A tyrosine on a helix, with a methionine one turn away, marked the binding site on the target, a bacterial nucleotidyl transferase domain-containing protein. A 76-residue minibinder approached this site with the side chains of its β-strands. All structures and outcomes described here were computed, and none was measured in the laboratory.

Target sequence: MVDKPINDITTLILCGGRGRRLRPLTDIVPKPLIPLHGKPLIHHSLESYIVKGFRKFIICVGYKGQMIKDYIANQNFEAQIEFSDSGEDASMLERIYYAIDSIPQRTIISYGDTLINLDVDDMIRSHIQSGKKITITTAEVRSPFGLVKYDSNGNIYDFEEKPLQSYYVGHMIVERYVLDHMDKNLLSLPDGNGLVNLFKNCIQDHQLGTYAYNGPQITFNTQQELNQAEDDLVAFFTQQEDSI

Starting binder sequence: MPVSLDSLTLMVFLERDEDGRPIVAIVGPRSAVEVPATPVDDNRATAEFEYDGHRYRLHIRRDGDRNTATLERLDD

The two are predicted to dock like this:
Amino acid sequence: MVDKPINDITTLILCGGRGRRLRPLTDIVPKPLIPLHGKPLIHHSLESYIVKGFRKFIICVGYKGQMIKDYIANQNFEAQIEFSDSGEDASMLERIYYAIDSIPQRTIISYGDTLINLDVDDMIRSHIQSGKKITITTAEVRSPFGLVKYDSNGNIYDFEEKPLQSYYVGHMIVERYVLDHMDKNLLSLPDGNGLVNLFKNCIQDHQLGTYAYNGPQITFNTQQELNQAEDDLVAFFTQQEDSI
Amino acid sequence: MPVSLDSLTLMVFLERDEDGRPIVAIVGPRSAVEVPATPVDDNRATAEFEYDGHRYRLHIRRDGDRNTATLERLDD
């Protein structure tokens, strides 16, 4: 059905952030190169995509980018890997846009400091079927609290115990058309704000789709979370093997 | 590049400091250190460091277009 889209799809992996909350470790090593079970997190991510048949990658680097380039160059990944280096200070949308000459009609955007077990084939099919220009991966999380809602007079009109809430997981499929036709002033917005406004514009045009992902996520922003990620990675691969 | 000794596995990254001097970043599960690399010859270098209360020597060798390394414990 879509046998050829995987081989033609480029996966863009964002690896440019400083990881300041993991200092002093990130003064020495960028976050995507922090090892879990003897391999950097970016290595695990690349292997997971390659096992699923992806062969074309753009690694968007910034902070300590040469270190990432050197690591990957010393490996034998069965893939075409390019680098895009927009410097330490580029916004998220700038990093994506700077790679535009290498982006085909449709690309997956992923993060080098997060590992998920995404059924990418199914996500691609869902995206194509939806006709949307962007599809973001979303997860439902049950709130630990009761949600209270008030009317304009301050009266409570609803109480919902531990509601499910949906949040963006950080992976998406983007049609190049969006990048070609977006307001280029969004590129001047700092950090992730340009991308957020791109999403808002797509919402107004009914072009932002969703793909539900309720599987495990491996990410960390603090030393405590890093310690937990080592344990989570073991369970991550064990559950993957047992899903029959 | 990974290096192992007994149950310890570390990731080793070859770099240069701001002055172009060779350094080695050694990254473990919970911490990292940077130390200078000392050339032995055109294809070999060493670095000494402390990790988790123990002292080690890293032996780095260029083997064709790849680098390899081995780890030696110094205290004992």

In the starting model, binder residues M11, F13 and V27 covered a hydrophobic patch formed by target V29, L33, P35, P40, M67 and Y71. Binder A32 and E34 lay against target I28, while binder R66 hydrogen-bonded to the backbone of target N74 and to target N76. Each trial applied one or two swaps to the template, meaning the best design up to that point.

The first trial made the swaps E15→N/R30→F. Binder E15, on strand 2, rested against target M67, and R30, in a loop, grazed target Q223 and N227. Against the template, predicted binding was about equivalent. N15 kept the M67 contact and F30 settled against N227. Binder F13 also reached target V29, and the backbone of binder N67 formed a hydrogen bond to target N74, but these additions brought no net benefit. The template was retained.

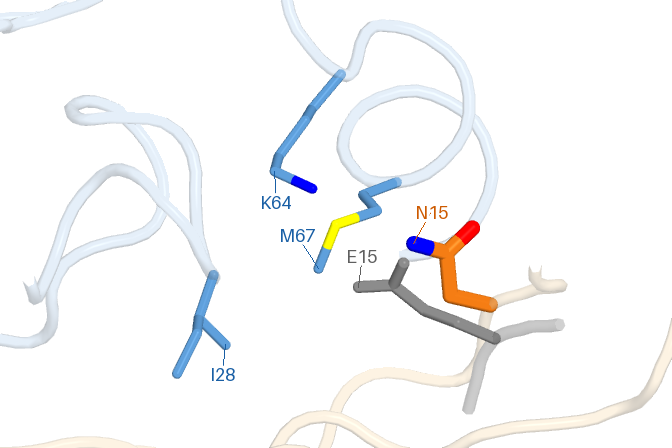
The E15→N swap beside target I28, K64 and M67, with the old side chain in gray, the new one in orange and target residues in blue. The close-ups each come from a single predicted structure, whose polar contacts are dashed; the text goes by what most predictions agree on, which may be fewer bonds.

The next trial introduced P2→Q on strand 1, where the proline had no consistent contact with the target. This binder was expected to bind about as avidly as the template. Q2 reached G38 in a target loop, but a touch at the edge of the site was apparently worth little, and the swap was set aside.

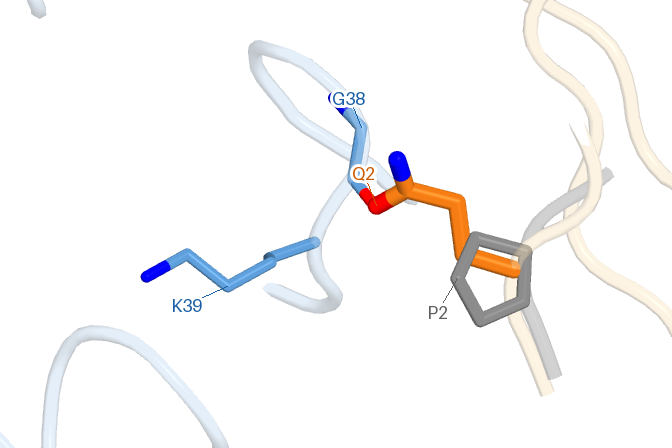
The P2→Q swap with target G38 and K39.

V33→Y replaced a strand 4 valine that only brushed target I28. The computed result for binding was parity with the template. The tyrosine made no more of I28 than the valine had, suggesting that its extra bulk lay outside the interface. The F13 and N67 contacts from the first trial reappeared, and the template again stayed as it was.

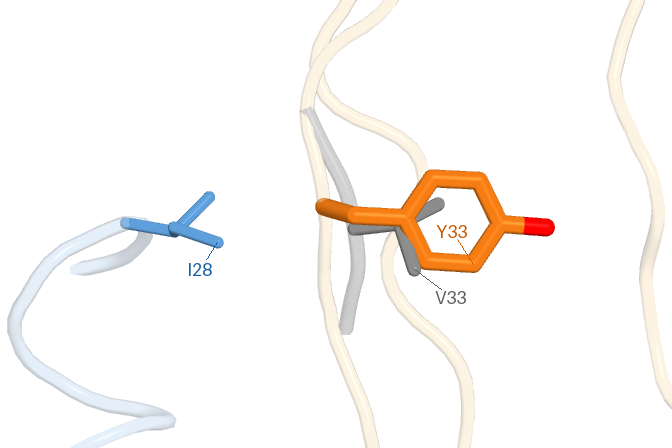
The V33→Y swap near target I28.

L14→P/R66→S altered a strand 2 leucine in marginal contact with target D70 and the strand 8 arginine bonded to target N74 and N76. The pair was predicted to be highly unfavorable to binding. The variant could not be placed on the target with confidence and was discarded. Proline lacks the amide hydrogen needed for regular strand pairing, and serine has far less reach than arginine, so either swap could have been responsible.

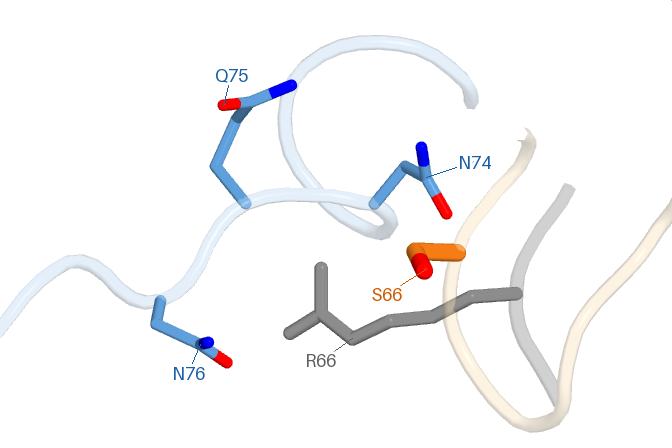
The R66→S swap near target N74, Q75 and N76, with the variant laid onto the earlier design's pose.

In A25→L/D65→G, the strand 3 alanine had lightly touched target I28 and M67, and the loop aspartate had skimmed target N74. After these swaps, the binder showed a loss in predicted affinity. No reliable bound arrangement emerged, and the pair was dropped. Leucine may have crowded the space between the proteins, or glycine may have loosened the loop.

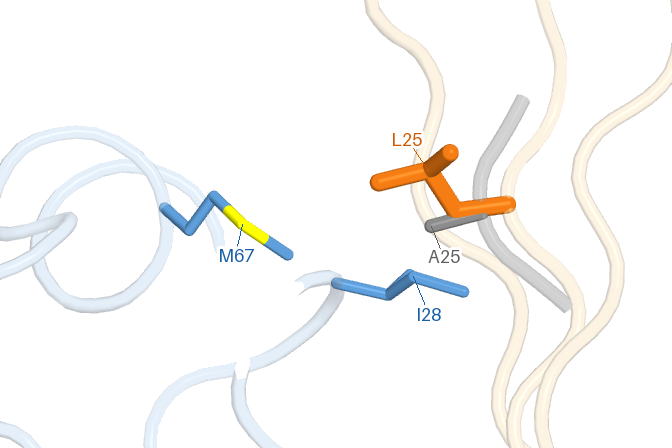
The A25→L swap with target I28 and M67.

E15→D shortened the acidic side chain that lay against target M67 by one methylene group. Modelled binding was stronger than the template's. D15 kept the M67 contact and formed a salt bridge with target K64. Binder F13 gained contacts with target V29 and P40, and the backbone bond from binder N67 to target N74 returned. Asparagine, similar in size but uncharged, had given no gain alongside R30→F, so the benefit probably came from a negative charge held at the right distance from the lysine. This variant became the template.

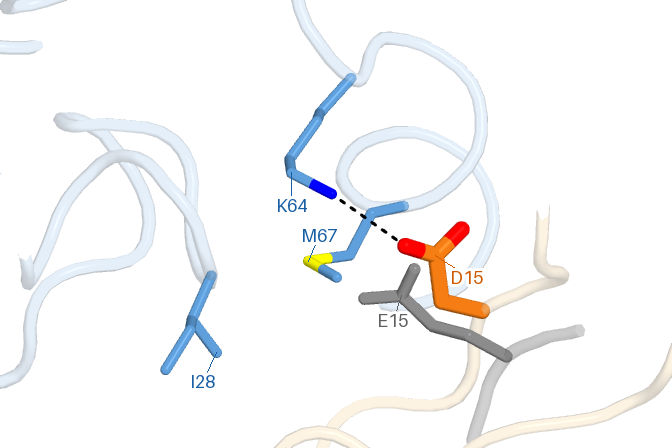
The E15→D swap with target I28, K64 and M67.

A32→K placed a long, charged side chain on strand 4, where the alanine sat directly against target I28. The binder was predicted to bind far less avidly than the template. Its position on the target became uncertain, and the swap was rejected. A methyl group seemed to suit this close, nonpolar contact, which probably offered lysine neither room nor a partner for its charge.

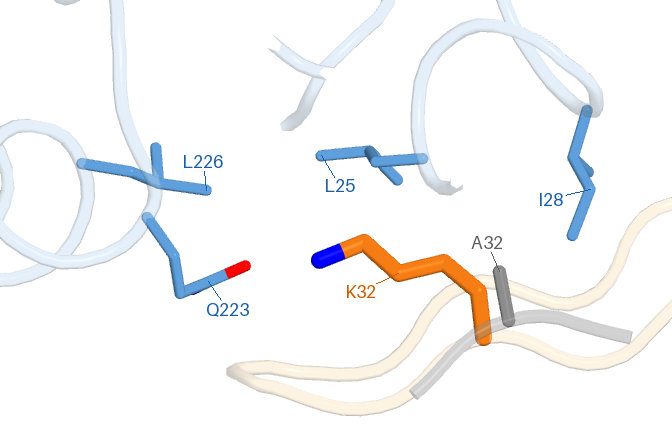
The A32→K swap among target L25, I28, Q223 and L226.

E34→L/R66→H followed. In the template, binder E34 made only glancing contact with target I28 and K64, while R66 leaned on target N74 and N76 and hydrogen-bonded to the latter. Computed binding came out about level with the template. L34 sat more firmly on I28, whereas H66 kept the N74 contact but lost N76. A gain and a loss may have cancelled, or neither may have mattered much. Neither swap was kept.

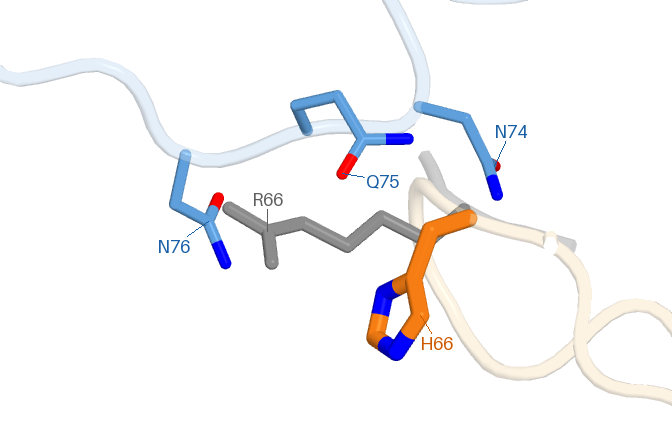
The R66→H swap with target N74, Q75 and N76.

F13→Y/V33→L changed the central phenylalanine, which touched target V29, L33, P40, M67 and Y71, and the valine at the fringe of target I28. In the prediction, the pair was favorable to binding. Y13 kept all of those contacts except P40 and added a hydrogen bond to the backbone of target L33. The new binder leucine remained peripheral. A hydroxyl that finds a backbone partner can anchor a ring within a hydrophobic patch, which made Y13 the more plausible contributor, although it was not tested alone. Both swaps entered the template.

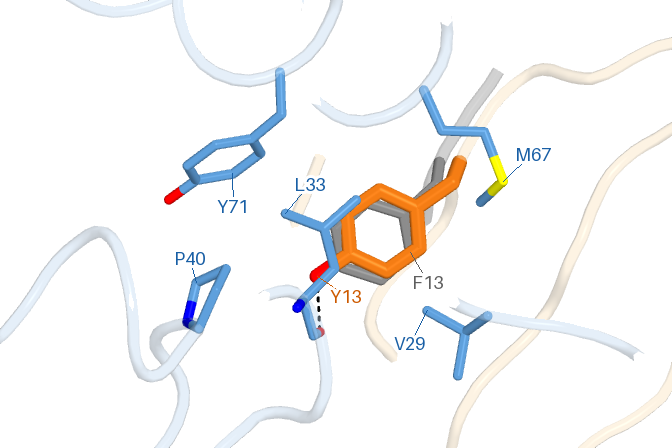
The F13→Y swap among target V29, L33, P40, M67 and Y71.

A32→M/D65→N revisited the alanine against target I28 and the aspartate at the margin of target N74. Predicted affinity fell relative to the template. M32 touched both target L25 and I28, and N65 stayed marginal, but binder V27 lost its contact with target V29. Taken with the lysine result, this suggested that a long side chain at position 32 pushed the neighboring strand off the target, though a cost from D65→N could not be excluded. The template was unchanged.

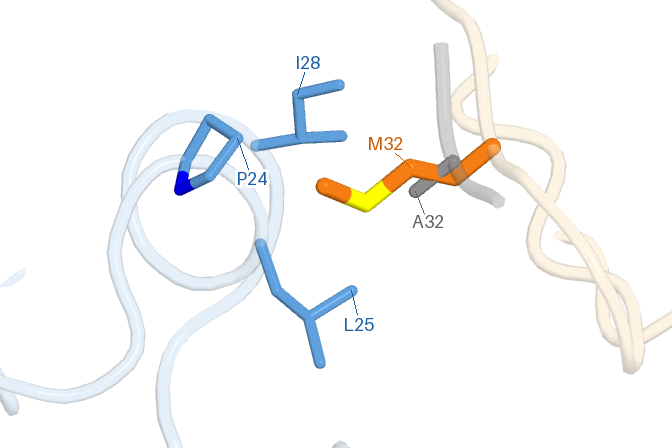
The A32→M swap with target P24, L25 and I28.

P2→Q/R66→K combined swaps at two edges of the site. Binder P2 still lacked a steady partner, and R66 now lay against target N74 with hydrogen bonds to the backbone of target Q75 and to N76. Against the template, computed binding was stronger. Q2 hydrogen-bonded to the backbone of target G38. K66 gave up N76, kept the N74 contact and bonded to the backbones of target A73 and Q75. Its amine probably suited the free carbonyls at the end of that helix. P2→Q alone had been neutral, but on an earlier template and without this bond, so credit could not be assigned to either swap. Both were carried forward.

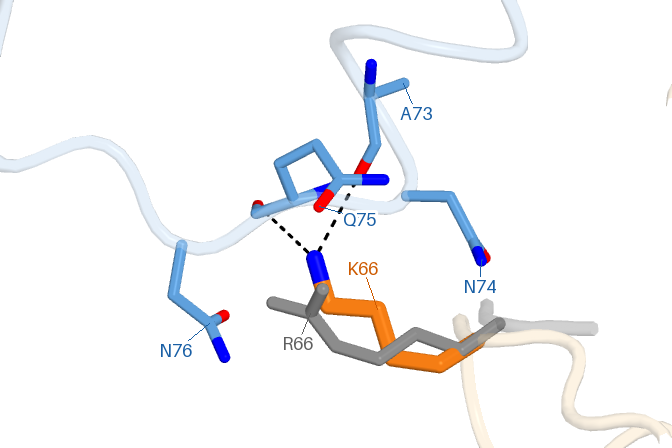
The R66→K swap with target A73, N74, Q75 and N76.

M1→N/K66→T replaced the first binder residue, which lightly touched target Y71 and N74, and the lysine bonded to target A73 and Q75. The variant was expected to bind less avidly than the template. N1 gained a contact with Y71 and a hydrogen bond to N74. However, T66 only grazed N74, and the bond from binder Q2 to target G38 disappeared. The three lost backbone bonds likely outweighed the new one, and the pair was not adopted.

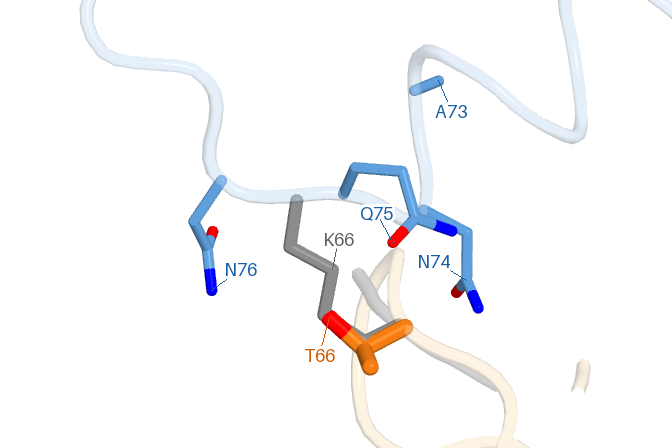
The K66→T swap with target A73, N74, Q75 and N76.

Y13→F/D65→Y removed the hydroxyl bonded to the backbone of target L33 and enlarged the loop residue beside target N74. The modelled result was a loss in binding relative to the template. F13 regained target P40 but could not form the hydrogen bond, Y65 found no stable contact, and binder Q2 again lost target G38. This supported a role for the hydroxyl, with the caveat that every pair altering D65 had fared worse. The template kept Y13 and D65.

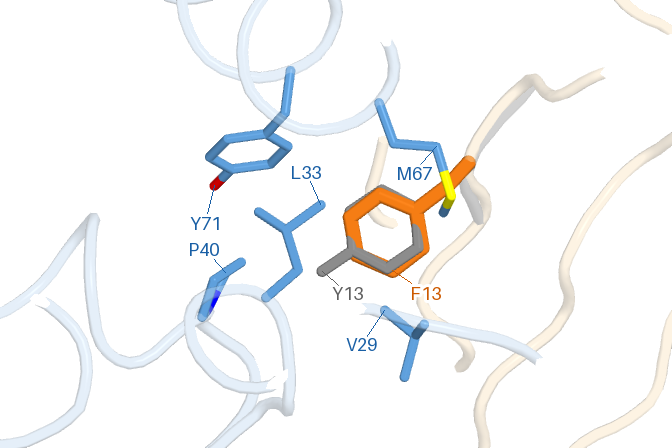
The Y13→F swap among target V29, L33, P40, M67 and Y71.

E34→R/V35→A altered adjacent strand 4 residues, of which the glutamate lay against target I28 and the valine had no lasting target contact. The pair was computed to be favorable to binding. R34 rested on I28 as the glutamate had, presumably through its aliphatic stem, and A35 remained out of contact. The contacts therefore did not explain the gain. Both swaps joined the template.

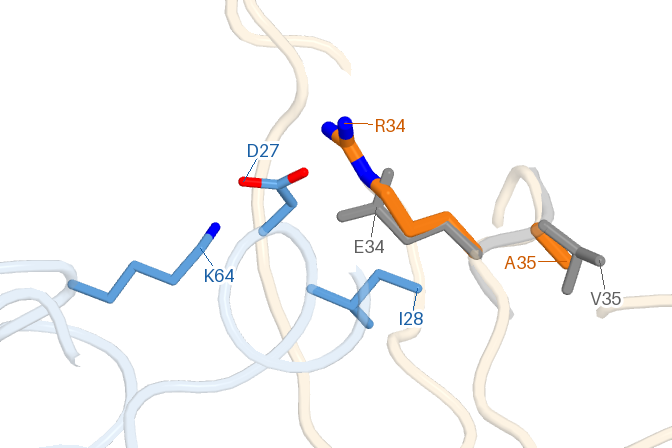
The E34→R/V35→A swaps near target D27, I28 and K64.

N67→H changed a strand 8 residue whose backbone hydrogen-bonded to target N74. Predicted affinity remained about the same as the template's. H67 preserved the bond, as would be expected of a main-chain interaction, and the swap was not taken up.

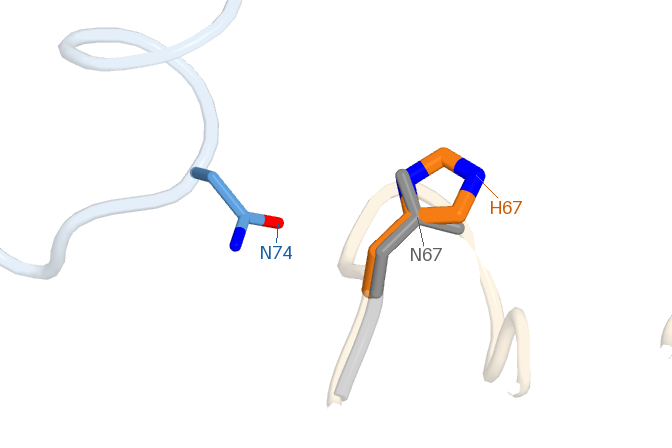
The N67→H swap beside target N74.

The best design overall carried P2→Q/F13→Y/E15→D/V33→L/E34→R/V35→A/R66→K. It was predicted to bind far better than the starting binder, with a confidently modelled interface.

Final binder sequence: MQVSLDSLTLMVYLDRDEDGRPIVAIVGPRSALRAPATPVDDNRATAEFEYDGHRYRLHIRRDGDKNTATLERLDD

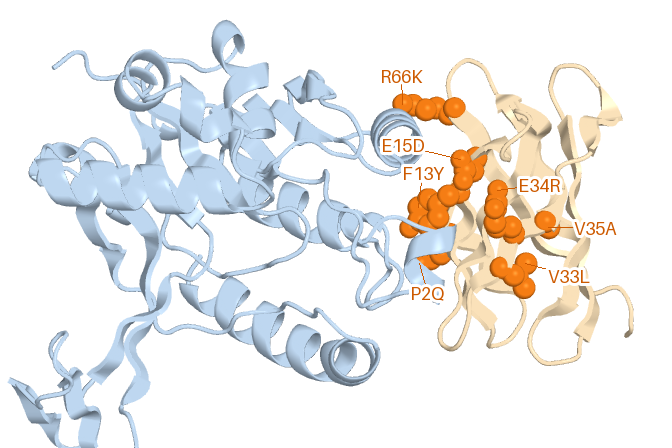
The whole final complex, with the target in pale blue, the binder in pale orange and side chains that differ from the start as orange spheres.

For this target, the predictions favored a hydrophobic center ringed by well-placed polar contacts. Binder position 13 carried the center, preferably as a tyrosine that covered target V29, L33, M67 and Y71 and bonded to the L33 backbone. Nonpolar M11 and V27 completed the cover over target P35, P40 and V29. Position 15 was best as a short acid paired with target K64, and position 32 as a small residue against target I28. The best combination also placed lysine at 66, reaching the backbones of target A73 and Q75, glutamine at 2 beside target G38, and arginine at 34 on target I28. Binder positions 33 and 67 tolerated the side chains tried.

The predictions argued most clearly against long side chains at binder position 32, especially lysine. Short side chains at 66, proline at 14, leucine at 25 and replacement of D65 also warranted caution, although each was seen only together with another swap.